The target was D-alanyl-D-alanine dipeptidase from Alphaproteobacteria.

Target sequence: MIKKKLVKVTNKNIDIDIDLKYSTNDNFTKKKIYCRNELYLNPIAFEHLHIAVELAKKLGYRIKIFDGFRPVQSQRKLWDFLPNPNFIVPPKKGSPHSRGAAVDLTLIDKNGRELDMGTGFDEFSSLSYHSSKYISKKAFENRILLLGLMTSAGWDFFRNEWWHYQLFNSKNFPLLGDEDIDQPLTIY

Starting minibinder: MKKDLTPTEQVMEMSNEGHKRMSKHLRKKFKNEKDPEGKKIFKEKLEIVDDYFDEFYEILKKKEK

In silico complex, binder last:
Amino acid sequence: MIKKKLVKVTNKNIDIDIDLKYSTNDNFTKKKIYCRNELYLNPIAFEHLHIAVELAKKLGYRIKIFDGFRPVQSQRKLWDFLPNPNFIVPPKKGSPHSRGAAVDLTLIDKNGRELDMGTGFDEFSSLSYHSSKYISKKAFENRILLLGLMTSAGWDFFRNEWWHYQLFNSKNFPLLGDEDIDQPLTIY
Amino acid sequence: MKKDLTPTEQVMEMSNEGHKRMSKHLRKKFKNEKDPEGKKIFKEKLEIVDDYFDEFYEILKKKEK
């Protein structure tokens, strides 16, 4: 029985790199959306992330997280910046990120370098689609590696974003906000 | 003895189960989806999974060294 809706993910719990792009200016809005680099996930997503990290480790890779739980308040800010449903889930519909049920991530090699994925995080274009034939062979193979690892760990993918993975049936989890963590994450 | 599988072989074994699970899920979603656009999305995702699974295995075989 789940008593906590969200688990704080740290290097103590899981051997990952955490680089929440919305806690920096390095994102499509060019502004900080989160006031801290603190990752949360619902407990089921946490379990499946742990599996993905262990599988990647067996192959000599680390996982770097670009985003996880996104309070509904933060989702509102992203929508207000770019009110286009092709790129941003409307707050009313609810993003799986706001359910603690999704991660945006990449792989890091043994030298601590991000694998070439062909496009950057949140590069909203057809080049970021899993179906794209217009990226380098190396980037294609790296996306396949990530896809294989994440699906092996029980994650579903989103066809338009190579970095995005979510729990199956993510709508079964409630939409959550800043009130569901000890201190608000969203910058106002 | 469990020690017969290399770390890469362990990943390959789990990826077999992951592929089956994903395919089963997507086929069920495709069958039950009434919206034509939704059906198209699930069909596309199935094609992605099936096409890319063999590539994933080839990548893992290369990394065995």
């Amino acid at each position: 029985m789940i008593k906590k809706k969200l688990v704080k993910v740290t290097n103590k719990n899981i051997d990952i790199d955490i680089d929440l792009k919305y806690s920096t200016n390095d994102n499509f809005t060019k502004k900080k959306i989160y006031c801290r680099n603190e990752l949360y996930l619902n407990p089921i997503a946490f379990e499946h992330l742990h599996i993905a990290v262990e599988l990647a480790k067996k192959l000599g890779y680390r996982i770097k997280i670009f985003d996880g739980f996104r309070p509904v308040q933060s989702q509102r800010k992203l929508w207000d910046f770019l009110p286009n449903p092709n790129f941003i889930v409307p707050p009313k519909k609810g993003s799986p990120h706001s359910r603690g049920a999704a991660v945006d991530l990449t792989l890091i090699d043994k030298n601590g370098r991000e694998l070439d994925m062909g496009t950057g995080f949140d590069e909203f274009s057809s080049l970021s689609y899993h179906s794209s034939k217009y990226i380098s062979k190396k980037a294609f193979e790296n996306r396949i590696l990530l896809l294989g690892l994440m699906t092996s760990a029980g994650w579903d993918f989103f066809r338009n974003e190579w970095w995005h993975y979510q729990l199956f049936n993510s709508k079964n989890f409630p939409l959550l906000g800043d009130e569901d963590i000890d201190q608000p994450l969203t910058i106002y | 003895m469990k020690k017969d599988l290399t770390p890469t072989e362990q990943v390959m074994e789990m990826s077999n189960e992951g592929h089956k699970r994903m395919s089963k899920h997507l086929r069920k979603k495709f069958k039950n989806e009434k919206d034509p656009e939704g059906k198209k999305i699930f069909k596309e995702k199935l094609e992605i999974v099936d096409d890319y699974f063999d590539e994933f295995y080839e990548i893992l075989k290369k990394k065995e060294k």

All structures and outcomes described here were computed, and none was measured experimentally.

## Candidate 1

Our read on p.Ser15Ala + p.His25Tyr, both in the binder's first helix, was a predicted gain in affinity. Alanine, like serine, only grazed target Ser152, and tyrosine kept histidine's packing against target Phe168. The contacts offered little explanation, though alanine generally stabilizes helices. Both mutations entered the parent sequence.

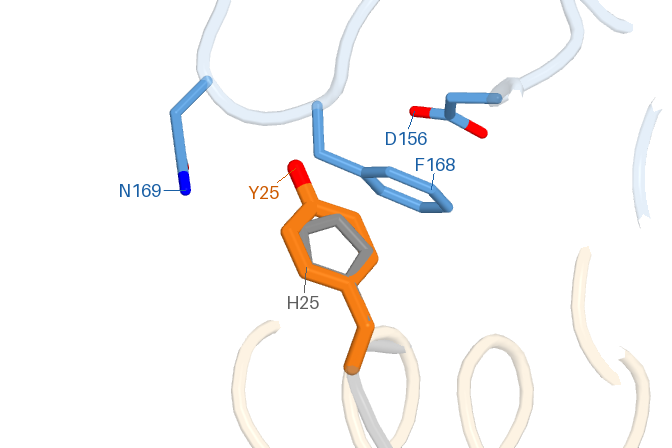
Binder p.His25Tyr, with the old side chain gray, the new one orange, and target Asp156, Phe168 and Asn169 blue. The close-ups each come from a single predicted structure, whose polar contacts are dashed; the text follows the consensus of the predictions, so the two can differ.

## Candidate 2

It seemed from the prediction that p.Ile41Ser + p.Lys45Val, in the second helix, bound less strongly than the parent sequence. Serine replaced packing on target Arg159 with a hydrogen bond. Valine still touched target Phe157 but could not reproduce lysine's hydrogen bond to that backbone or its salt bridge with target Asp156, plausibly the costlier change.

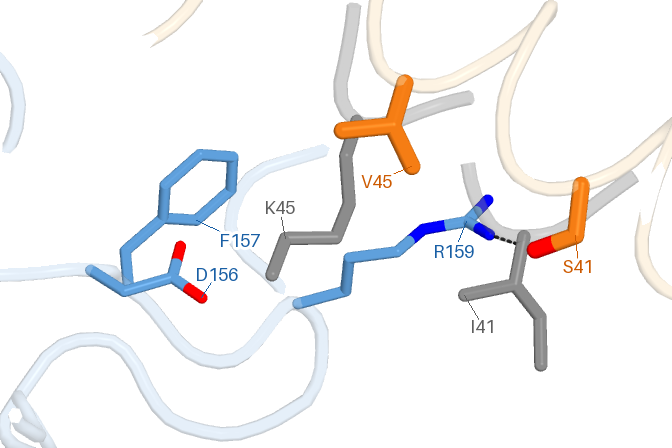
Binder p.Ile41Ser + p.Lys45Val beside target Asp156, Phe157 and Arg159.

## Candidate 3

With p.Ala15Thr + p.Met22Tyr introduced, predicted binding stayed about the same. Threonine hydrogen-bonded to target Ser152. Tyrosine retained methionine's packing on target Thr151, Asp156, Phe157 and Phe168, adding hydrogen bonds to Asp156 and the Phe157 backbone. These bonds may only have repaid the cost of displacing water. The parent sequence was retained.

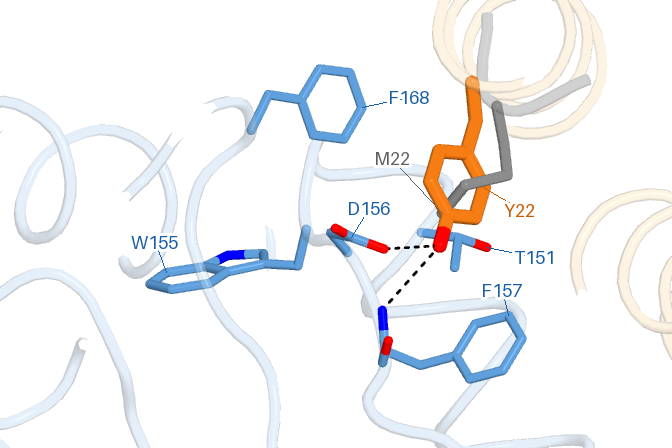
Binder p.Met22Tyr among target Thr151, Trp155, Asp156, Phe157 and Phe168.

## Candidate 4

What p.Phe53Tyr + p.Leu60Ser did to predicted binding was reduce it. In the second helix, Phe53 had rested on target Thr151, whereas tyrosine found no lasting contact. Serine still reached target Leu59, but offered less nonpolar surface than leucine. Either hydroxyl may have been a poor fit for these packing roles.

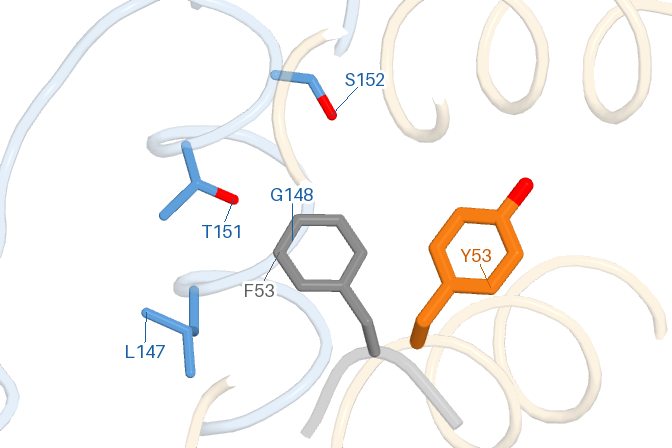
Binder p.Phe53Tyr near target Leu147, Gly148, Thr151 and Ser152.

## Candidate 5

Next came p.Pro7Gln + p.Tyr52Phe, which left predicted binding unchanged. Glutamine, early in the first helix, added a hydrogen bond to the existing packing on target Lys58. Phenylalanine lost tyrosine's bond to the target His130 backbone and its contact with Arg143, but stayed against His130, Phe140, Ile144 and Leu147. The hydroxyl appeared dispensable, unless glutamine compensated. Neither mutation was kept.

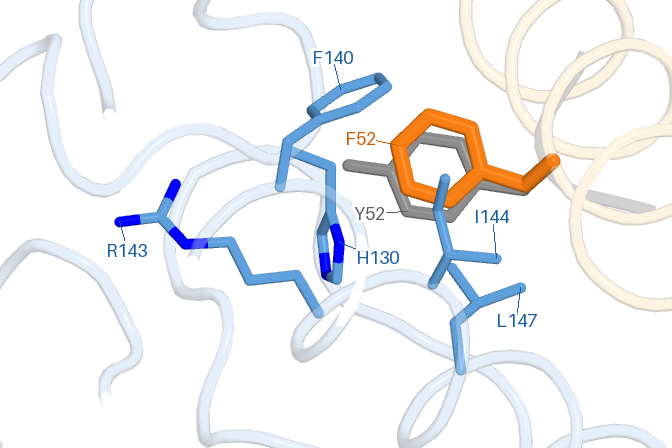
Binder p.Tyr52Phe against target His130, Phe140, Arg143, Ile144 and Leu147.

## Candidate 6

Benchmarked against the parent sequence, p.Glu44Tyr + p.Ile48Asn ranked about equally for predicted binding and was set aside. Tyrosine exchanged a salt bridge with target Arg159 for packing on Arg159 and Ser131. Asparagine gave up isoleucine's contacts with target His130 and Phe157. New packing, including binder Tyr52 on target Phe157, may have offset these second-helix losses.

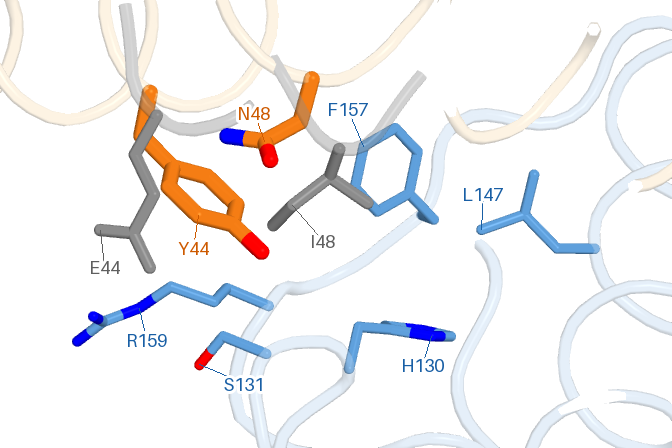
Binder p.Glu44Tyr + p.Ile48Asn near target His130, Ser131, Leu147, Phe157 and Arg159.

## Candidate 7

Our read on p.Arg21Thr + p.Tyr25Ser was a predicted loss in affinity. Binder Arg21 had hydrogen-bonded to the backbone of target Thr151 and Ser152, and binder Tyr25 had leaned on target Phe168. Neither shorter replacement held a steady contact, so this stretch of the first helix probably lost its reach.

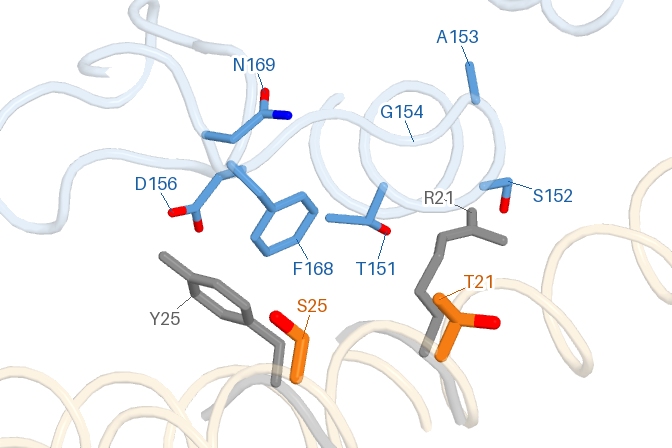
Binder p.Arg21Thr + p.Tyr25Ser facing target Thr151, Ser152, Phe168 and their neighbors.

## Candidate 8

The p.Phe56Tyr + p.Lys63Trp variant seemed, as modelled, to bind far less strongly than the parent sequence. Binder Phe56 had lain on target Ile144, Leu145 and Gly148. The binder shifted, placing tyrosine against target His130, Phe140, Ile144 and Leu147. Tryptophan met target Lys137 and Phe140, whereas lysine had touched target Leu59. The first helix also lost contacts with target Lys58 and Leu59. A hydroxyl may have been unwelcome on the original nonpolar patch, though tryptophan's bulk could also have driven the shift.

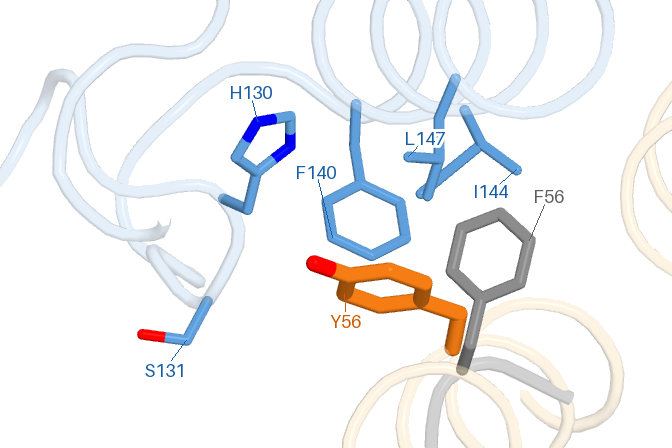
Binder p.Phe56Tyr, with the old binder overlaid on the new pose, near target His130, Ser131, Phe140, Ile144 and Leu147.

## Candidate 9

When p.Ala15Gln + p.Phe56Val was introduced, predicted binding weakened. Glutamine gained packing on target Gly148 and a backbone hydrogen bond to target Ser152. Valine held only target Ile144, leaving Leu145 and Gly148. Glycine exposes a flat stretch of helix, which a ring probably covered better than a short, branched side chain.

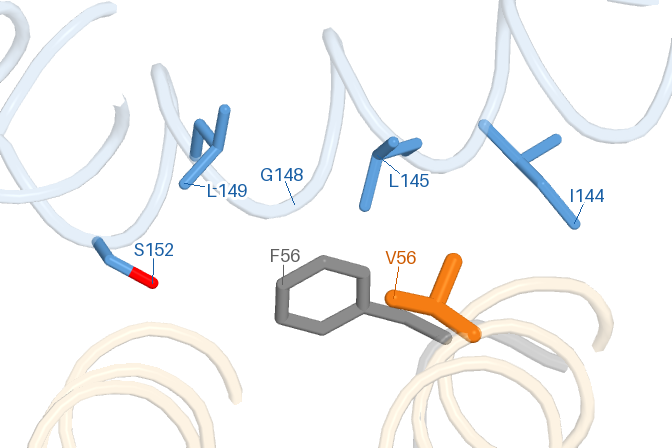
Binder p.Phe56Val beside target Ile144, Leu145, Gly148, Leu149 and Ser152.

## Candidate 10

The effect of p.Met22Leu + p.Phe53Met on predicted binding was to improve it. Leucine kept the contacts with target Thr151, Asp156, Phe157 and Phe168. At position 53, methionine reached target Gly148 as well as Thr151. Binder Phe56 additionally touched target Leu59 and Leu149, and binder Tyr25 bonded to the target Asn169 backbone. Flexible methionine may have let the helices settle more snugly, but its contribution was not separated from leucine's. Both mutations joined the parent sequence.

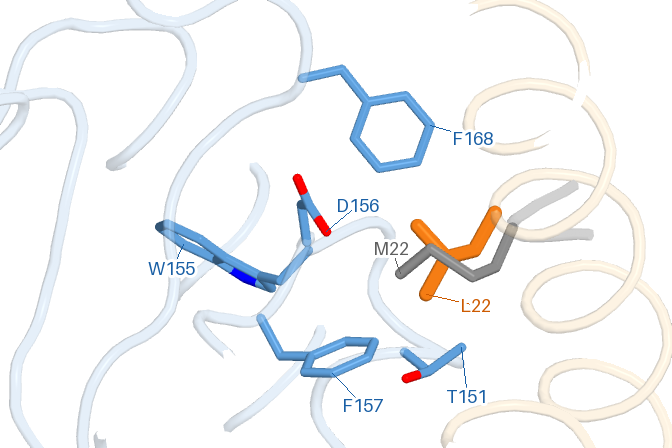
Binder p.Met22Leu among target Thr151, Trp155, Asp156, Phe157 and Phe168.

## Candidate 11

Turning to p.Glu44Thr + p.Tyr52His, the prediction showed no real change in binding. Threonine touched target Arg159 without a salt bridge. Histidine stayed on target His130, Phe140 and Ile144, but lacked tyrosine's hydrogen bonding to His130 and packing on Arg143 and Leu147. As in candidates 5 and 6, those polar links appeared expendable. The parent sequence stood.

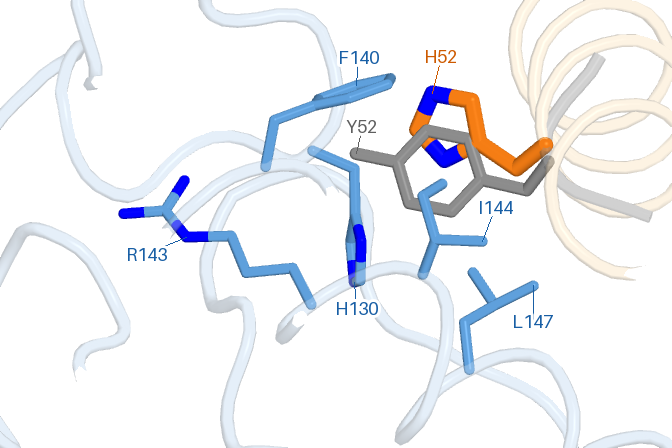
Binder p.Tyr52His against target His130, Phe140, Arg143, Ile144 and Leu147.

## Candidate 12

Compared with the parent sequence, p.Arg21Met + p.Phe56Tyr ranked far lower for predicted binding. Methionine lost arginine's bond to the target Ser152 backbone and merely brushed target Phe168. Tyrosine remained on target Ile144, Leu145 and Gly148 but lost Leu59 and Leu149, while binder Met53 came away from the target. This again suggested that the patch resisted a hydroxyl.

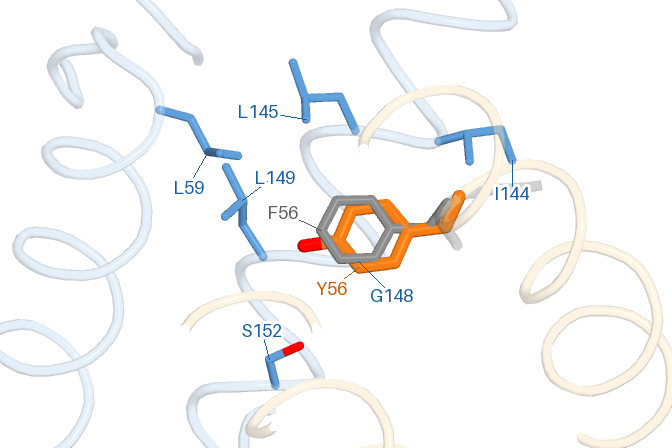
Binder p.Phe56Tyr beside target Leu59, Ile144, Leu145, Gly148, Leu149 and Ser152.

## Candidate 13

Our read on p.Ile48Glu + p.Phe56Leu was a large predicted loss in affinity. The binder adopted a different pose. Glutamate left isoleucine's place on target His130 and Phe157 and scarcely reached Arg159, while leucine landed on target His130, Ser131, Phe140 and Ile144. Adding charge at a packing site, removing the ring, or both could have unseated the second helix.

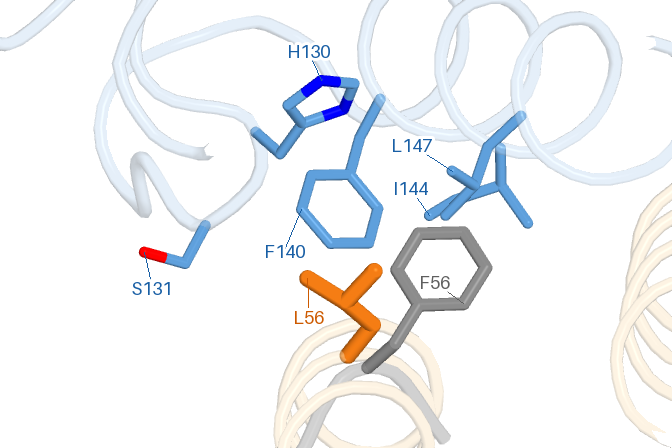
Binder p.Phe56Leu, with the old binder overlaid on the new pose, near target His130, Ser131, Phe140, Ile144 and Leu147.

## Candidate 14

It seemed that p.Ala15Leu + p.Tyr25His bound less strongly in the model than the parent sequence. Leucine kept the backbone hydrogen bond to target Ser152 and added packing on Gly148. Histidine still met target Phe168 but lost the bond to the Asn169 backbone. Crowding at position 15 or the shorter reach at 25 might have been responsible.

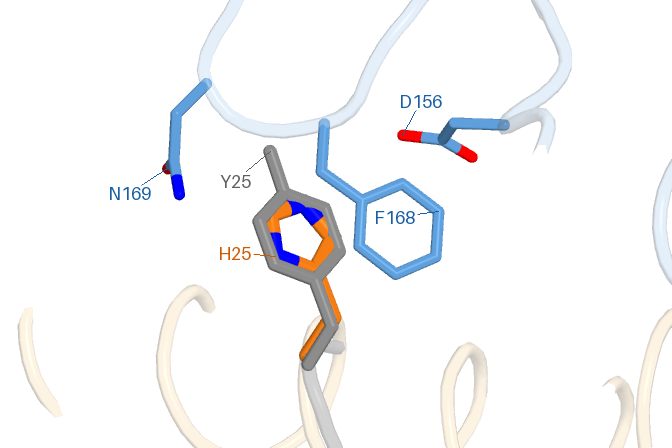
Binder p.Tyr25His near target Asp156, Phe168 and Asn169.

## Candidate 15

Once p.Arg21His + p.Glu55Lys was introduced, predicted binding held about level. Histidine lost the bond to the target Ser152 backbone and only skimmed Phe168. Lysine, in the second helix, kept contact with target Ile144 and added Phe140. Unless lysine compensated, binder Arg21 mattered little, pointing to the accompanying mutations in candidates 7 and 12. The pair was not carried forward.

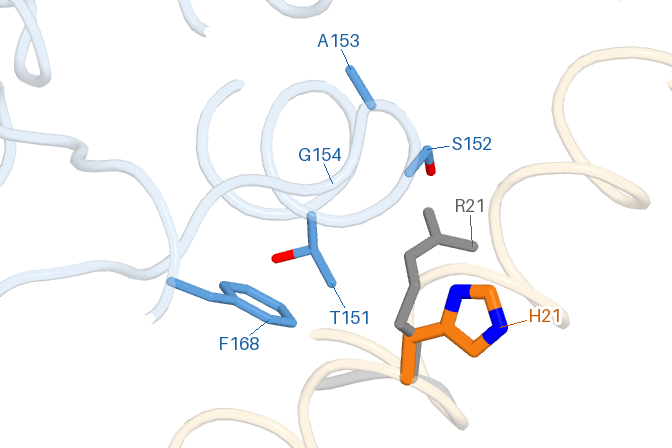
Binder p.Arg21His facing target Thr151, Ser152, Ala153, Gly154 and Phe168.

## Candidate 16

What p.Leu22Val + p.Phe56Leu did to predicted binding was reduce it sharply. Valine retained target Thr151 and Phe168 but no longer reached Asp156 or Phe157. Leucine touched only target Leu145 of the patch that phenylalanine had covered. Shrinking both side chains probably left the interface underfilled.

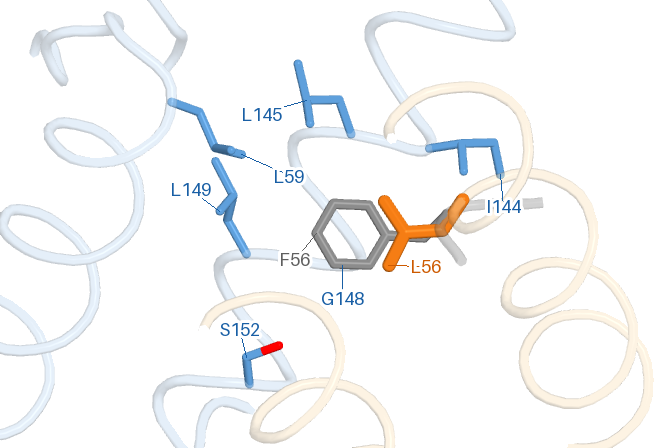
Binder p.Phe56Leu beside target Leu59, Ile144, Leu145, Gly148, Leu149 and Ser152.

## Final design and target preferences

Candidate 10 was the best overall, with a confidently modelled interface and better predicted binding than the start. It carried p.Ser15Ala + p.Met22Leu + p.His25Tyr + p.Phe53Met.

Final sequence: MKKDLTPTEQVMEMANEGHKRLSKYLRKKFKNEKDPEGKKIFKEKLEIVDDYMDEFYEILKKKEK

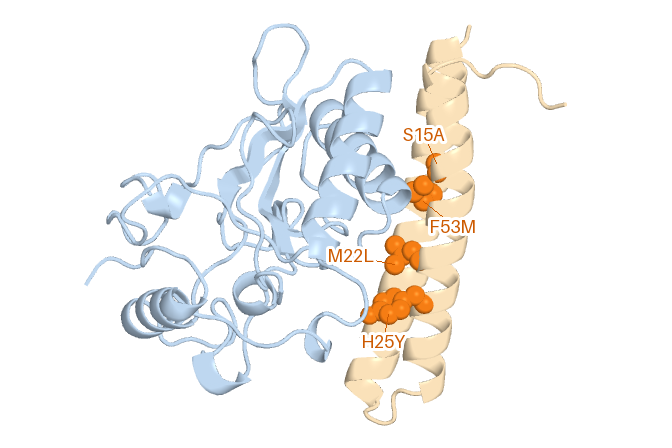
The final complex, with the target pale blue, the binder pale orange and side chains changed from the start as orange spheres.

Mutations came in pairs, so individual preferences remained inferences. Most clearly, the predictions favored binder Phe56 over the nonpolar patch of target Leu59, Ile144, Leu145, Gly148 and Leu149. Every candidate with tyrosine, leucine or valine there fared worse.

They also favored methionine at binder position 53 against target Gly148 and Thr151, leucine at 22 reaching target Phe157 and Phe168, tyrosine at 25 beside target Phe168 and Asn169, and a small residue at 15. Binder Lys45, paired with target Asp156, and Leu60, on target Leu59, appeared worth retaining. Position 52 accepted each aromatic ring tried, and 44 did not seem to need its charge.

The predictions argued against shortening side chains at 22, 25 and 56, adding hydroxyls at 53 or 56, and possibly placing a charge at 48. Nonpolar fit appeared to count for more than extra hydrogen bonds.